Designing a minibinder against a Pseudonocardiaceae carrier domain

The chemical problem at this site was to cover exposed leucines while also satisfying the serine, histidine and acidic side chains around them. Hydrophobic surface favors burial, but burying a polar group without a partner is costly.

The target was a carrier domain-containing protein from Pseudonocardiaceae, possibly just one domain of it: MTIAPSKSGLSTEQLVATLAELMTQGGFPTTARELNENLDALYDKWELDSLGHLDLMVALGNRFGVTITDADAEELKTPTATLHFLTTVLRVDS

The starting binder had 94 residues: SLKDQLKEIKELLKELKKAGPDSKEAKEIVKILKEMGEELVKEYKGEKSPKLRKDIERLARFQDALDMVMGMDPYRDPTFKDLEKQIKKVEKQA

Backbone model:
């Protein structure tokens, strides 16, 4: 069964692609393929510094219309953690 | 000169660390650092080295972010550390 993506019904593949897009736009280039191969790596792998991480969290909140608190962001140190957070908050809102 | 501007930024950052994050002194220093970052970007807009121009833009982005970061405990100290690293990156090219 294939999940048809939409803005309100995002698939995991779309979330990874969006995460890669936002990281790249923020100056930390990557691809969906690279993220999928390294989901458990700390963001340090992409040389994401503290400000880059903050910018990414703001960009994610804006893109998906969700609130990411400082406490949430402190837990979102890997793509895996970020994706789990997003799937959790987007499912609850639907 | 770039060397002189970097020296002044380092001195202001040293004083910012001594001031409490909510102090009047910290707010004044943050404002000065933001203005210095804006001046650096303007001054080096025509810089022929893409690496130096990008590194100056990144430095100024750190300086611009301090107003917000000073109020965000998880990001404050890591941002000071990364800002100091960015200063060194520009210094190597000065």
């Amino acid at each position: 069964m294939t999940i048809a993506p939409s803005k309100s019904g995002l698939s995991t593949e779309q979330l990874v692609a969006t995460l890669a897009e936002l990281m790249t736009q923020g100056g930390f280039p990557t691809t969906a393929r690279e993220l999928n191969e390294n989901l458990d790596a700390l963001y340090d792998k992409w040389e994401l510094d503290s400000l880059g991480h903050l910018d990414l969290m703001v960009a994610l909140g804006n893109r998906f219309g969700v609130t990411i608190t400082d406490a949430d962001a402190e837990e979102l140190k890997t793509p895996t953690a970020t994706l789990h957070f997003l799937t959790t908050v987007l499912r609850v809102d639907s | 000169s770039l060397k002189d501007q970097l020296k002044e930024i380092k001195e202001l950052l040293k004083e910012l660390k001594k001031a409490g994050p909510d102090s009047k002194e910290a707010k004044e220093i943050v404002k000065i650092l933001k203005e210095m970052g804006e001046e650096l970007v303007k001054e080096y807009k025509g810089e022929k080295s893409p690496k130096l121009r990008k590194d100056i833009e990144r430095l100024a982005r750190f300086q611009d972010a301090l107003d917000m970061v000073m109020g965000m405990d998880p990001y404050r100290d890591p941002t000071f550390k990364d800002l100091e690293k960015q200063i060194k990156k520009v210094e190597k090219q000065a």

All structures and changes in binding here were computed, not observed in an experiment. Each mutant was built on, and compared with, the parent sequence, meaning the best design up to that point. Every swap was in the binder.

1. The first mutant combined F62Y and Y75L. Phe62, on binder helix 3, had rested on target Leu51. Tyr75, on helix 4, had touched the target's Ser50, Leu54 and Ala73 and both packed against and hydrogen-bonded to its His53. The mutant ranked far worse, with no reliable pose. Leucine could supply neither tyrosine's broad ring nor its hydroxyl, though the new hydroxyl at 62 may also have hurt.

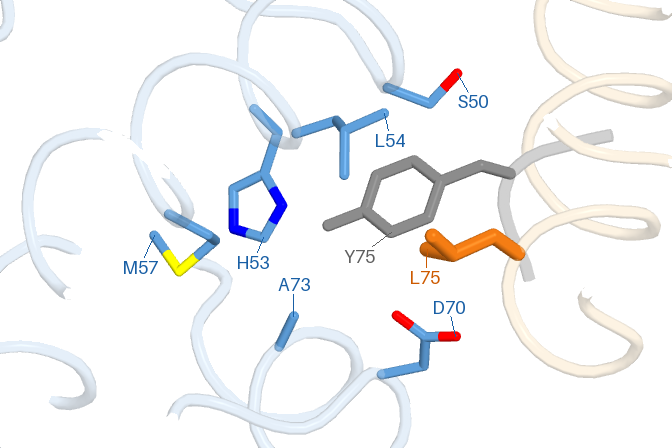
Y75L near target Ser50, His53, Leu54 and Ala73, with the old side chain gray, the new one orange and target residues blue. These views use one predicted model apiece and draw its polar contacts as dashes; the text counts only contacts that most of the models share.

2. R61H and F62Q changed two residues lying against target Leu51, with Arg61 also forming a salt bridge to target Asp55. The pair was predicted to be very harmful, and no convincing complex emerged. Histidine is shorter than arginine and mostly neutral, and glutamine is polar, so both the bridge and the leucine's cover probably suffered.

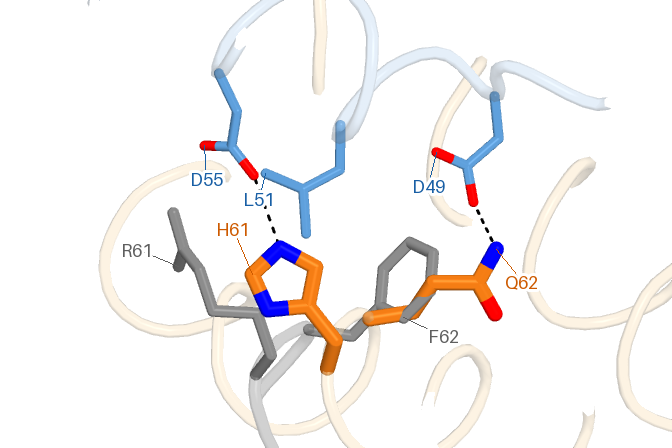
R61H and F62Q beside target Asp49, Leu51 and Asp55.

3. Next came M72L and D82F. Met72, in a binder loop, had touched target Leu54. Asp82, on helix 4, had sat against target Asp49 and hydrogen-bonded to both the backbone and side chain of target Ser50. This mutant came out far behind in the prediction and could not be placed with confidence. Phenylalanine could not have made those bonds, although the loop swap may have contributed.

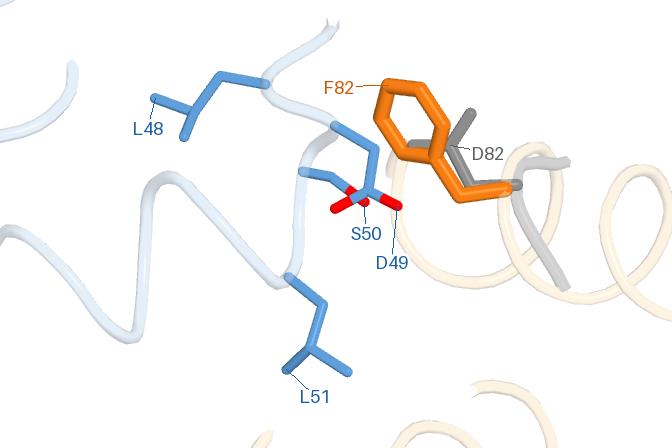
D82F laid onto the parent's pose, near target Asp49, Ser50 and Leu51.

4. R58I replaced the helix 3 arginine that paired with target Asp49, while D82Q put an amide where Asp82 had bonded to target Ser50. Binding was predicted to be much weaker, and the pose was uncertain. Removing a like charge near the target's Asp49 apparently did not make up for disturbing two polar contacts.

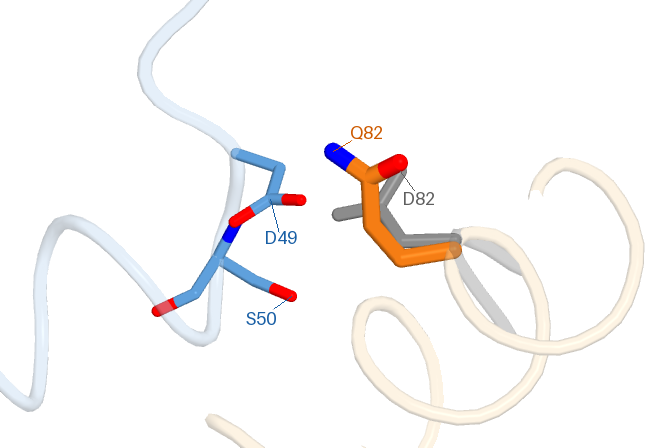
D82Q laid onto the parent's pose, beside target Asp49 and Ser50.

5. A65V enlarged a helix 3 residue touching target Leu51, and T79I replaced a helix 4 threonine hydrogen-bonded to target Ser50. The mutant was predicted to bind more tightly and became the parent sequence. Val65 reached the target's Leu51 and Leu54, and Ile79 packed against its Ser50 and Leu51. Binder Arg58 also gained contact with target Leu51, while Met72 left target Leu54. Fuller hydrophobic burial plausibly outweighed the lost hydrogen bonds, but neither swap could be credited alone.

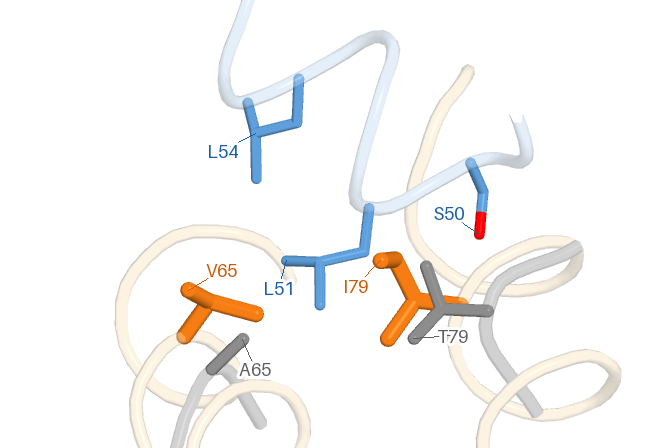
T79I and A65V with target Ser50, Leu51 and Leu54.

6. P78V alone changed a helix 4 proline that had a backbone hydrogen bond with target Ser50. It ranked worse. Valine packed against the serine, but the bond disappeared and binder Pro74 lost touch with target Asp70, suggesting that the helix had shifted.

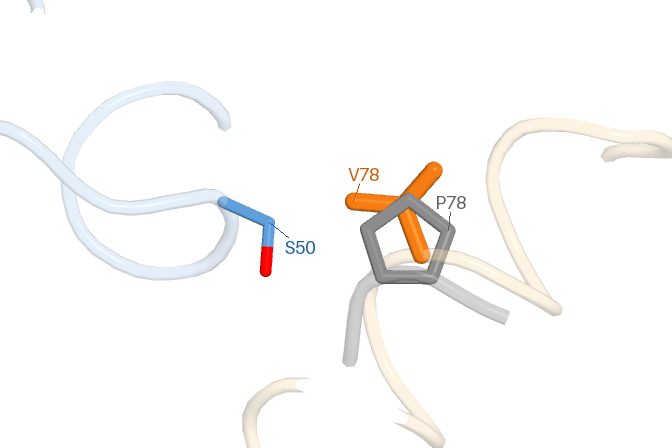
P78V next to target Ser50.

7. V69L lengthened a helix 3 residue that only grazed target Leu54, and P78E altered the proline bonded to target Ser50. Together they were predicted to be deleterious. Leu69 reached the target's Ser50 and Leu54, but Glu78 hardly met the serine. Binder Tyr75 and Asp82 gained some packing, while Val65, Pro74 and Tyr75 lost contact with target Leu51, Asp70 and Leu54, respectively. The larger leucine may have displaced its neighbors, and glutamate added negative charge near an acidic surface.

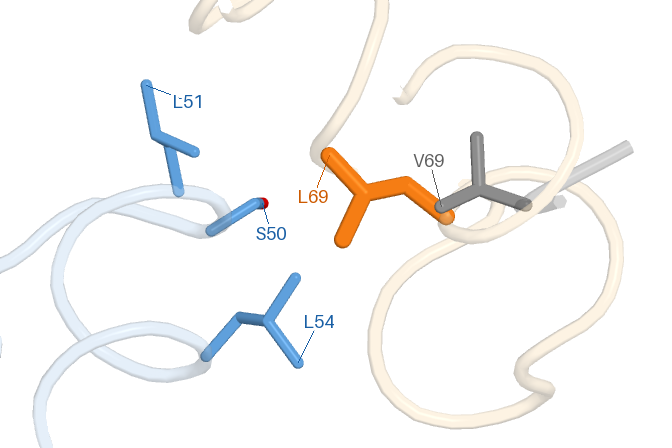
V69L with target Ser50, Leu51 and Leu54, the old binder laid onto the new pose.

8. D82N was a single swap of nearly identical shape, at the aspartate that bonded to target Ser50 close to target Asp49. It was predicted to bind far more weakly, without a dependable pose. The likely explanation was that a carboxylate accepts hydrogen bonds well from both the serine hydroxyl and the backbone NH exposed at the start of a helix. That role seemed to outweigh the charge repulsion, and it also fitted the earlier phenylalanine and glutamine results.

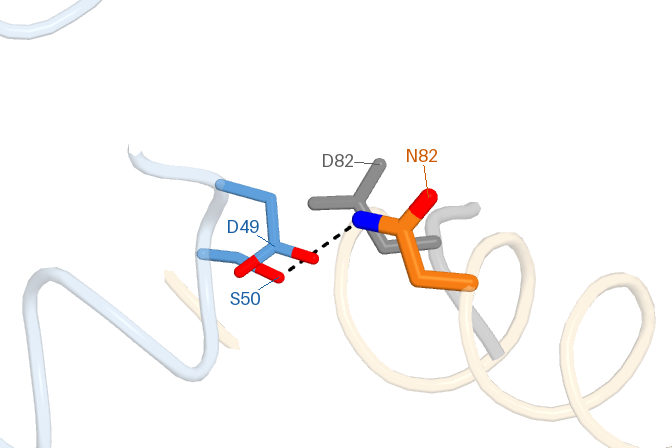
D82N beside target Asp49 and Ser50.

9. This mutant carried R61M and I79F. Arg61 had touched target Leu51 and paired with target Asp55, and Ile79 had lain against the target's Ser50 and Leu51. It came out behind in the prediction. Both replacements kept the packing partners, but the salt bridge was gone, as were the contacts of binder Val65 with target Leu51 and binder Pro74 with target Asp70. Either the lost charge or the bulkier ring could have been responsible.

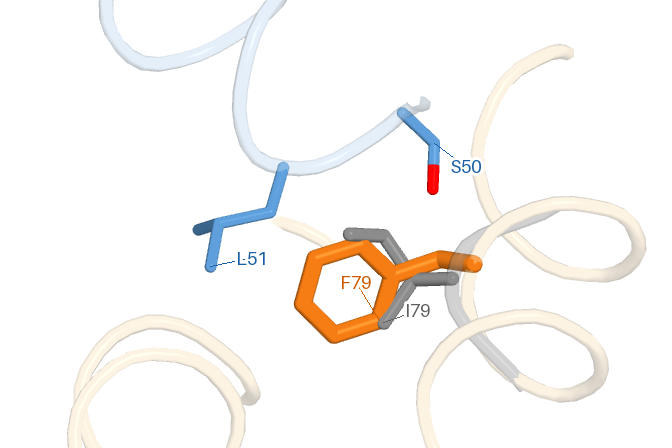
I79F against target Ser50 and Leu51.

10. R58P and M68Q both fell in helix 3, where Arg58 had engaged the target's Asp49 and Leu51, and Met68 its Leu54. The result ranked far worse and gave no trustworthy complex. Proline removed the charge and may have distorted the helix, while glutamine offered a leucine a polar partner.

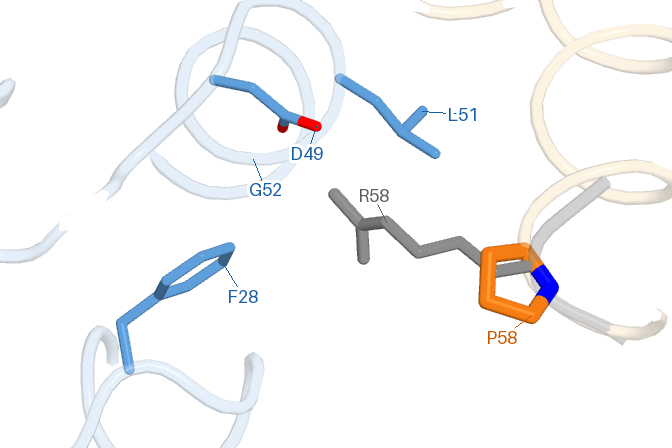
R58P laid onto the parent's pose, near target Phe28, Asp49, Leu51 and Gly52.

11. R61V was paired with V65I. Arg61 had contacted the target's Leu51 and Asp55, and Val65 both its Leu51 and Leu54. The combination was predicted to be harmful. Val61 still touched target Leu51 but could form no salt bridge, and Ile65, despite being larger, only brushed the two leucines. The space at 65 may have suited valine better, though the lost bridge could also explain the drop.

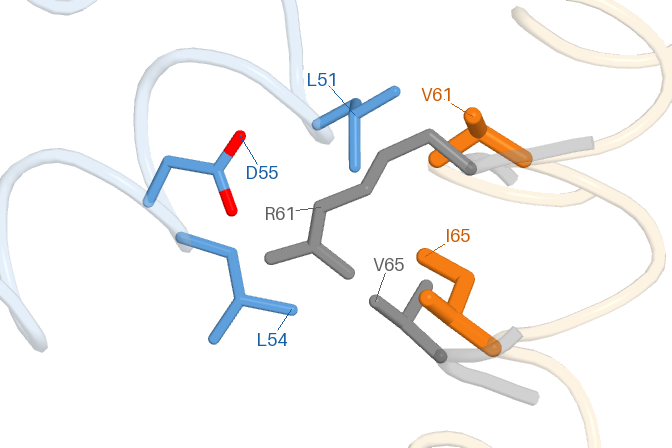
V65I and R61V with target Leu51, Leu54 and Asp55.

12. F62W enlarged the ring lying on target Leu51, and I79V trimmed the side chain touching the target's Ser50 and Leu51. Predicted binding was far weaker, and the binder found no well-defined position. Both residues stayed hydrophobic, which suggested that shape mattered too: tryptophan may have been too large, or valine too small.

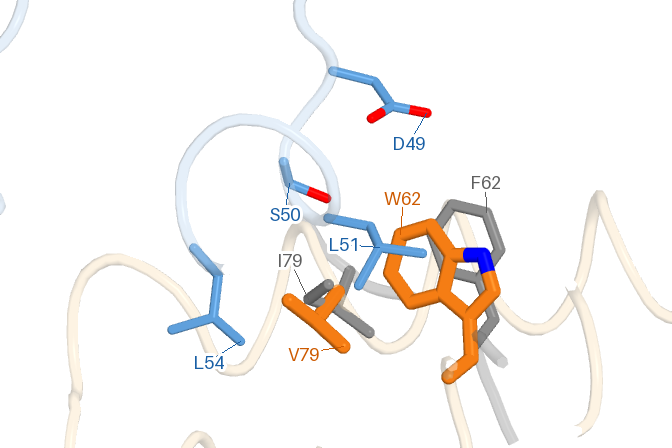
F62W and I79V around target Asp49, Ser50, Leu51 and Leu54.

13. P74Y replaced a proline near the start of binder helix 4 that had touched the target's Asp70 and Glu74. The swap was predicted to be strongly beneficial and was carried into the parent sequence. Tyr74 packed against the target's Asp70, Ala73 and Glu74, and binder Asp73, Tyr74 and Tyr75 all formed backbone hydrogen bonds with target Asp70. Binder Met72 also regained target Leu54. Proline has no backbone NH, so replacing it probably let the target's carboxylate cap the helix, while the ring added buried surface.

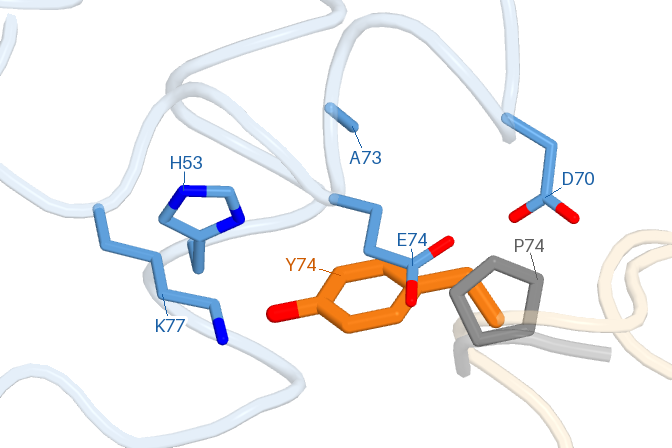
P74Y among target His53, Asp70, Ala73, Glu74 and Lys77.

14. Q63A changed a helix 3 residue with no steady target contact, and P78V again replaced the proline bonded to target Ser50. The mutant came out ahead in the prediction, and both swaps joined the parent sequence. This time Val78 kept the backbone bond as well as packing on the serine. Ala63 made no lasting contact, and Met72 lost target Leu54. Tyr74 may have steadied helix 4 enough to accommodate valine, but alanine, a good helix former, could have helped indirectly.

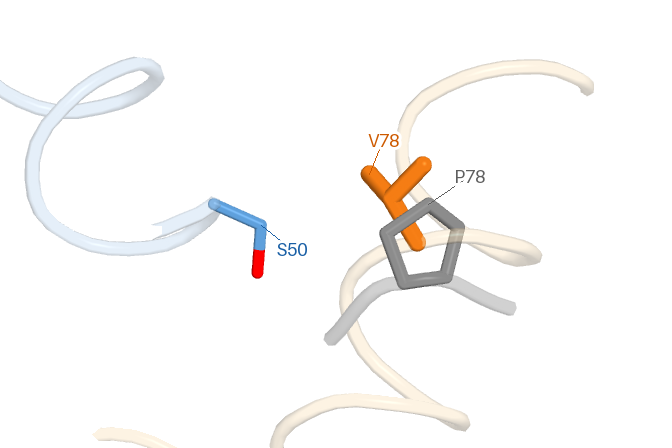
P78V beside target Ser50.

15. R58F and M72H followed. Arg58 had engaged the target's Asp49 and Leu51, and Met72 by then lay against its Asp70. The pair was predicted to be highly deleterious, leaving the pose unresolved. Phenylalanine might have covered the leucine but could not pair with the aspartate, and histidine's share of the effect was unclear.

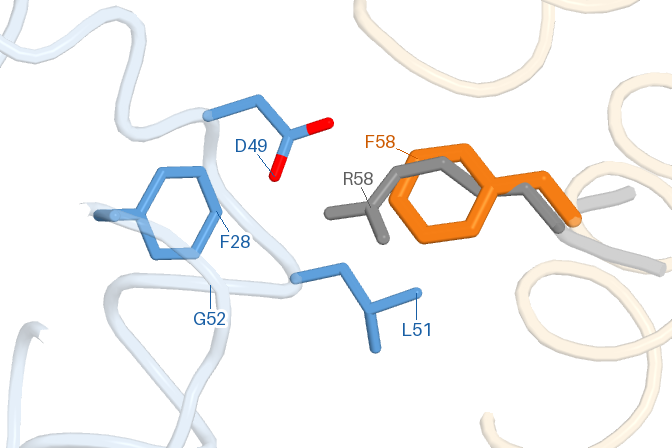
R58F near target Phe28, Asp49, Leu51 and Gly52.

16. R58N and Y74N put asparagine at two positions. Arg58 had contacted the target's Asp49 and Leu51, while Tyr74 had bonded through its backbone to target Asp70 and packed on the target's Ala73 and Glu74. This mutant ranked far worse. Asn58 made no steady contact. Asn74 kept the backbone bond, added another hydrogen bond to target Asp70 and still touched target Glu74, but lost target Ala73. Binder Val78 also lost its bond to target Ser50. The extra hydrogen bond apparently could not compensate for the missing salt bridge and ring.

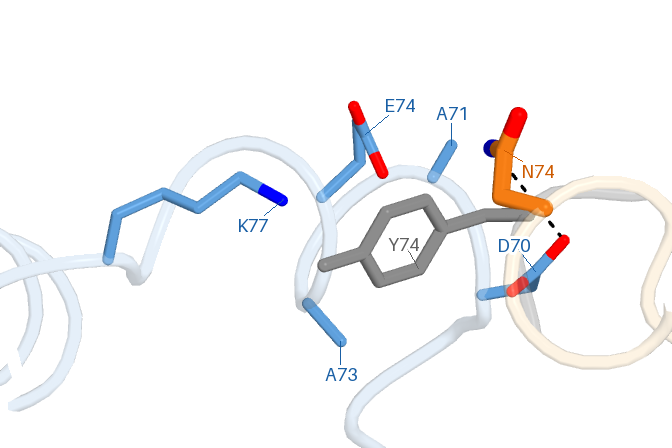
Y74N with target Asp70, Ala73, Glu74 and Lys77.

17. M72R changed the loop residue touching target Asp70, and D82H the aspartate bonded to target Ser50. The mutant came out far behind in the prediction, with no credible pose. Arginine might have suited the acidic surface, but histidine probably could not replace the carboxylate's bonds, as with the other replacements at 82.

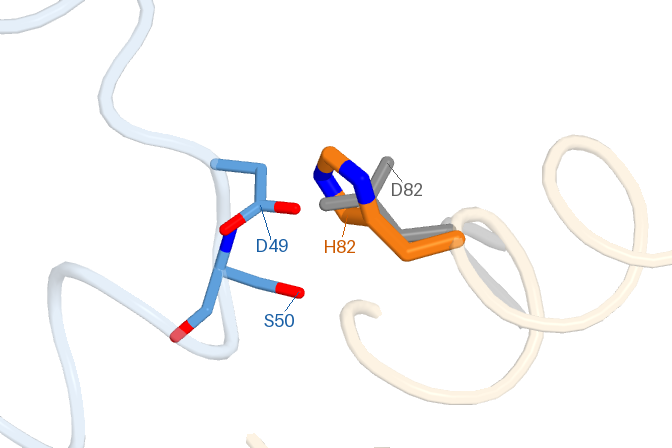
D82H laid onto the parent's pose, beside target Asp49 and Ser50.

The best design overall was mutant 14, carrying Q63A, A65V, P74Y, P78V and T79I. It ranked far better than the starting binder, and its predicted interface was confident.

Its sequence was: SLKDQLKEIKELLKELKKAGPDSKEAKEIVKILKEMGEELVKEYKGEKSPKLRKDIERLARFADVLDMVMGMDYYRDVIFKDLEKQIKKVEKQA

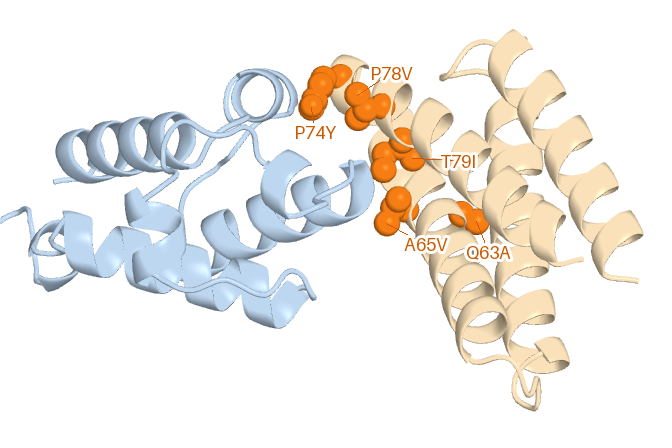
The whole final complex, with the target pale blue, the binder pale orange and side chains that differ from the start shown as orange spheres.

For this target, the predictions favored closely fitted hydrophobic cover for its Leu51 and Leu54, supplied by binder Phe62, Val65, Met68 and Ile79. Binder Tyr75 added a ring against target Leu54 and a hydrogen bond to target His53. Mutants with larger side chains at 62, 65, 69 or 79, or glutamine at 62 or 68, all ranked worse, although each carried a second swap.

Around that patch, the clearest predicted preferences were aspartate at binder position 82 for target Ser50, and tyrosine over proline at 74, offering its backbone to target Asp70 and its ring to the target's Ala73 and Glu74. Arginine at 58, paired with target Asp49, also looked worth keeping. So did binder Arg61, less certainly, since its bridge to target Asp55 was not among the final contacts. Valine at 78 was favored only alongside Tyr74 and Ala63. Above all, the predictions argued against replacing binder Asp82 just because it sat near a like charge, and against adding bulk at the expense of neighboring contacts.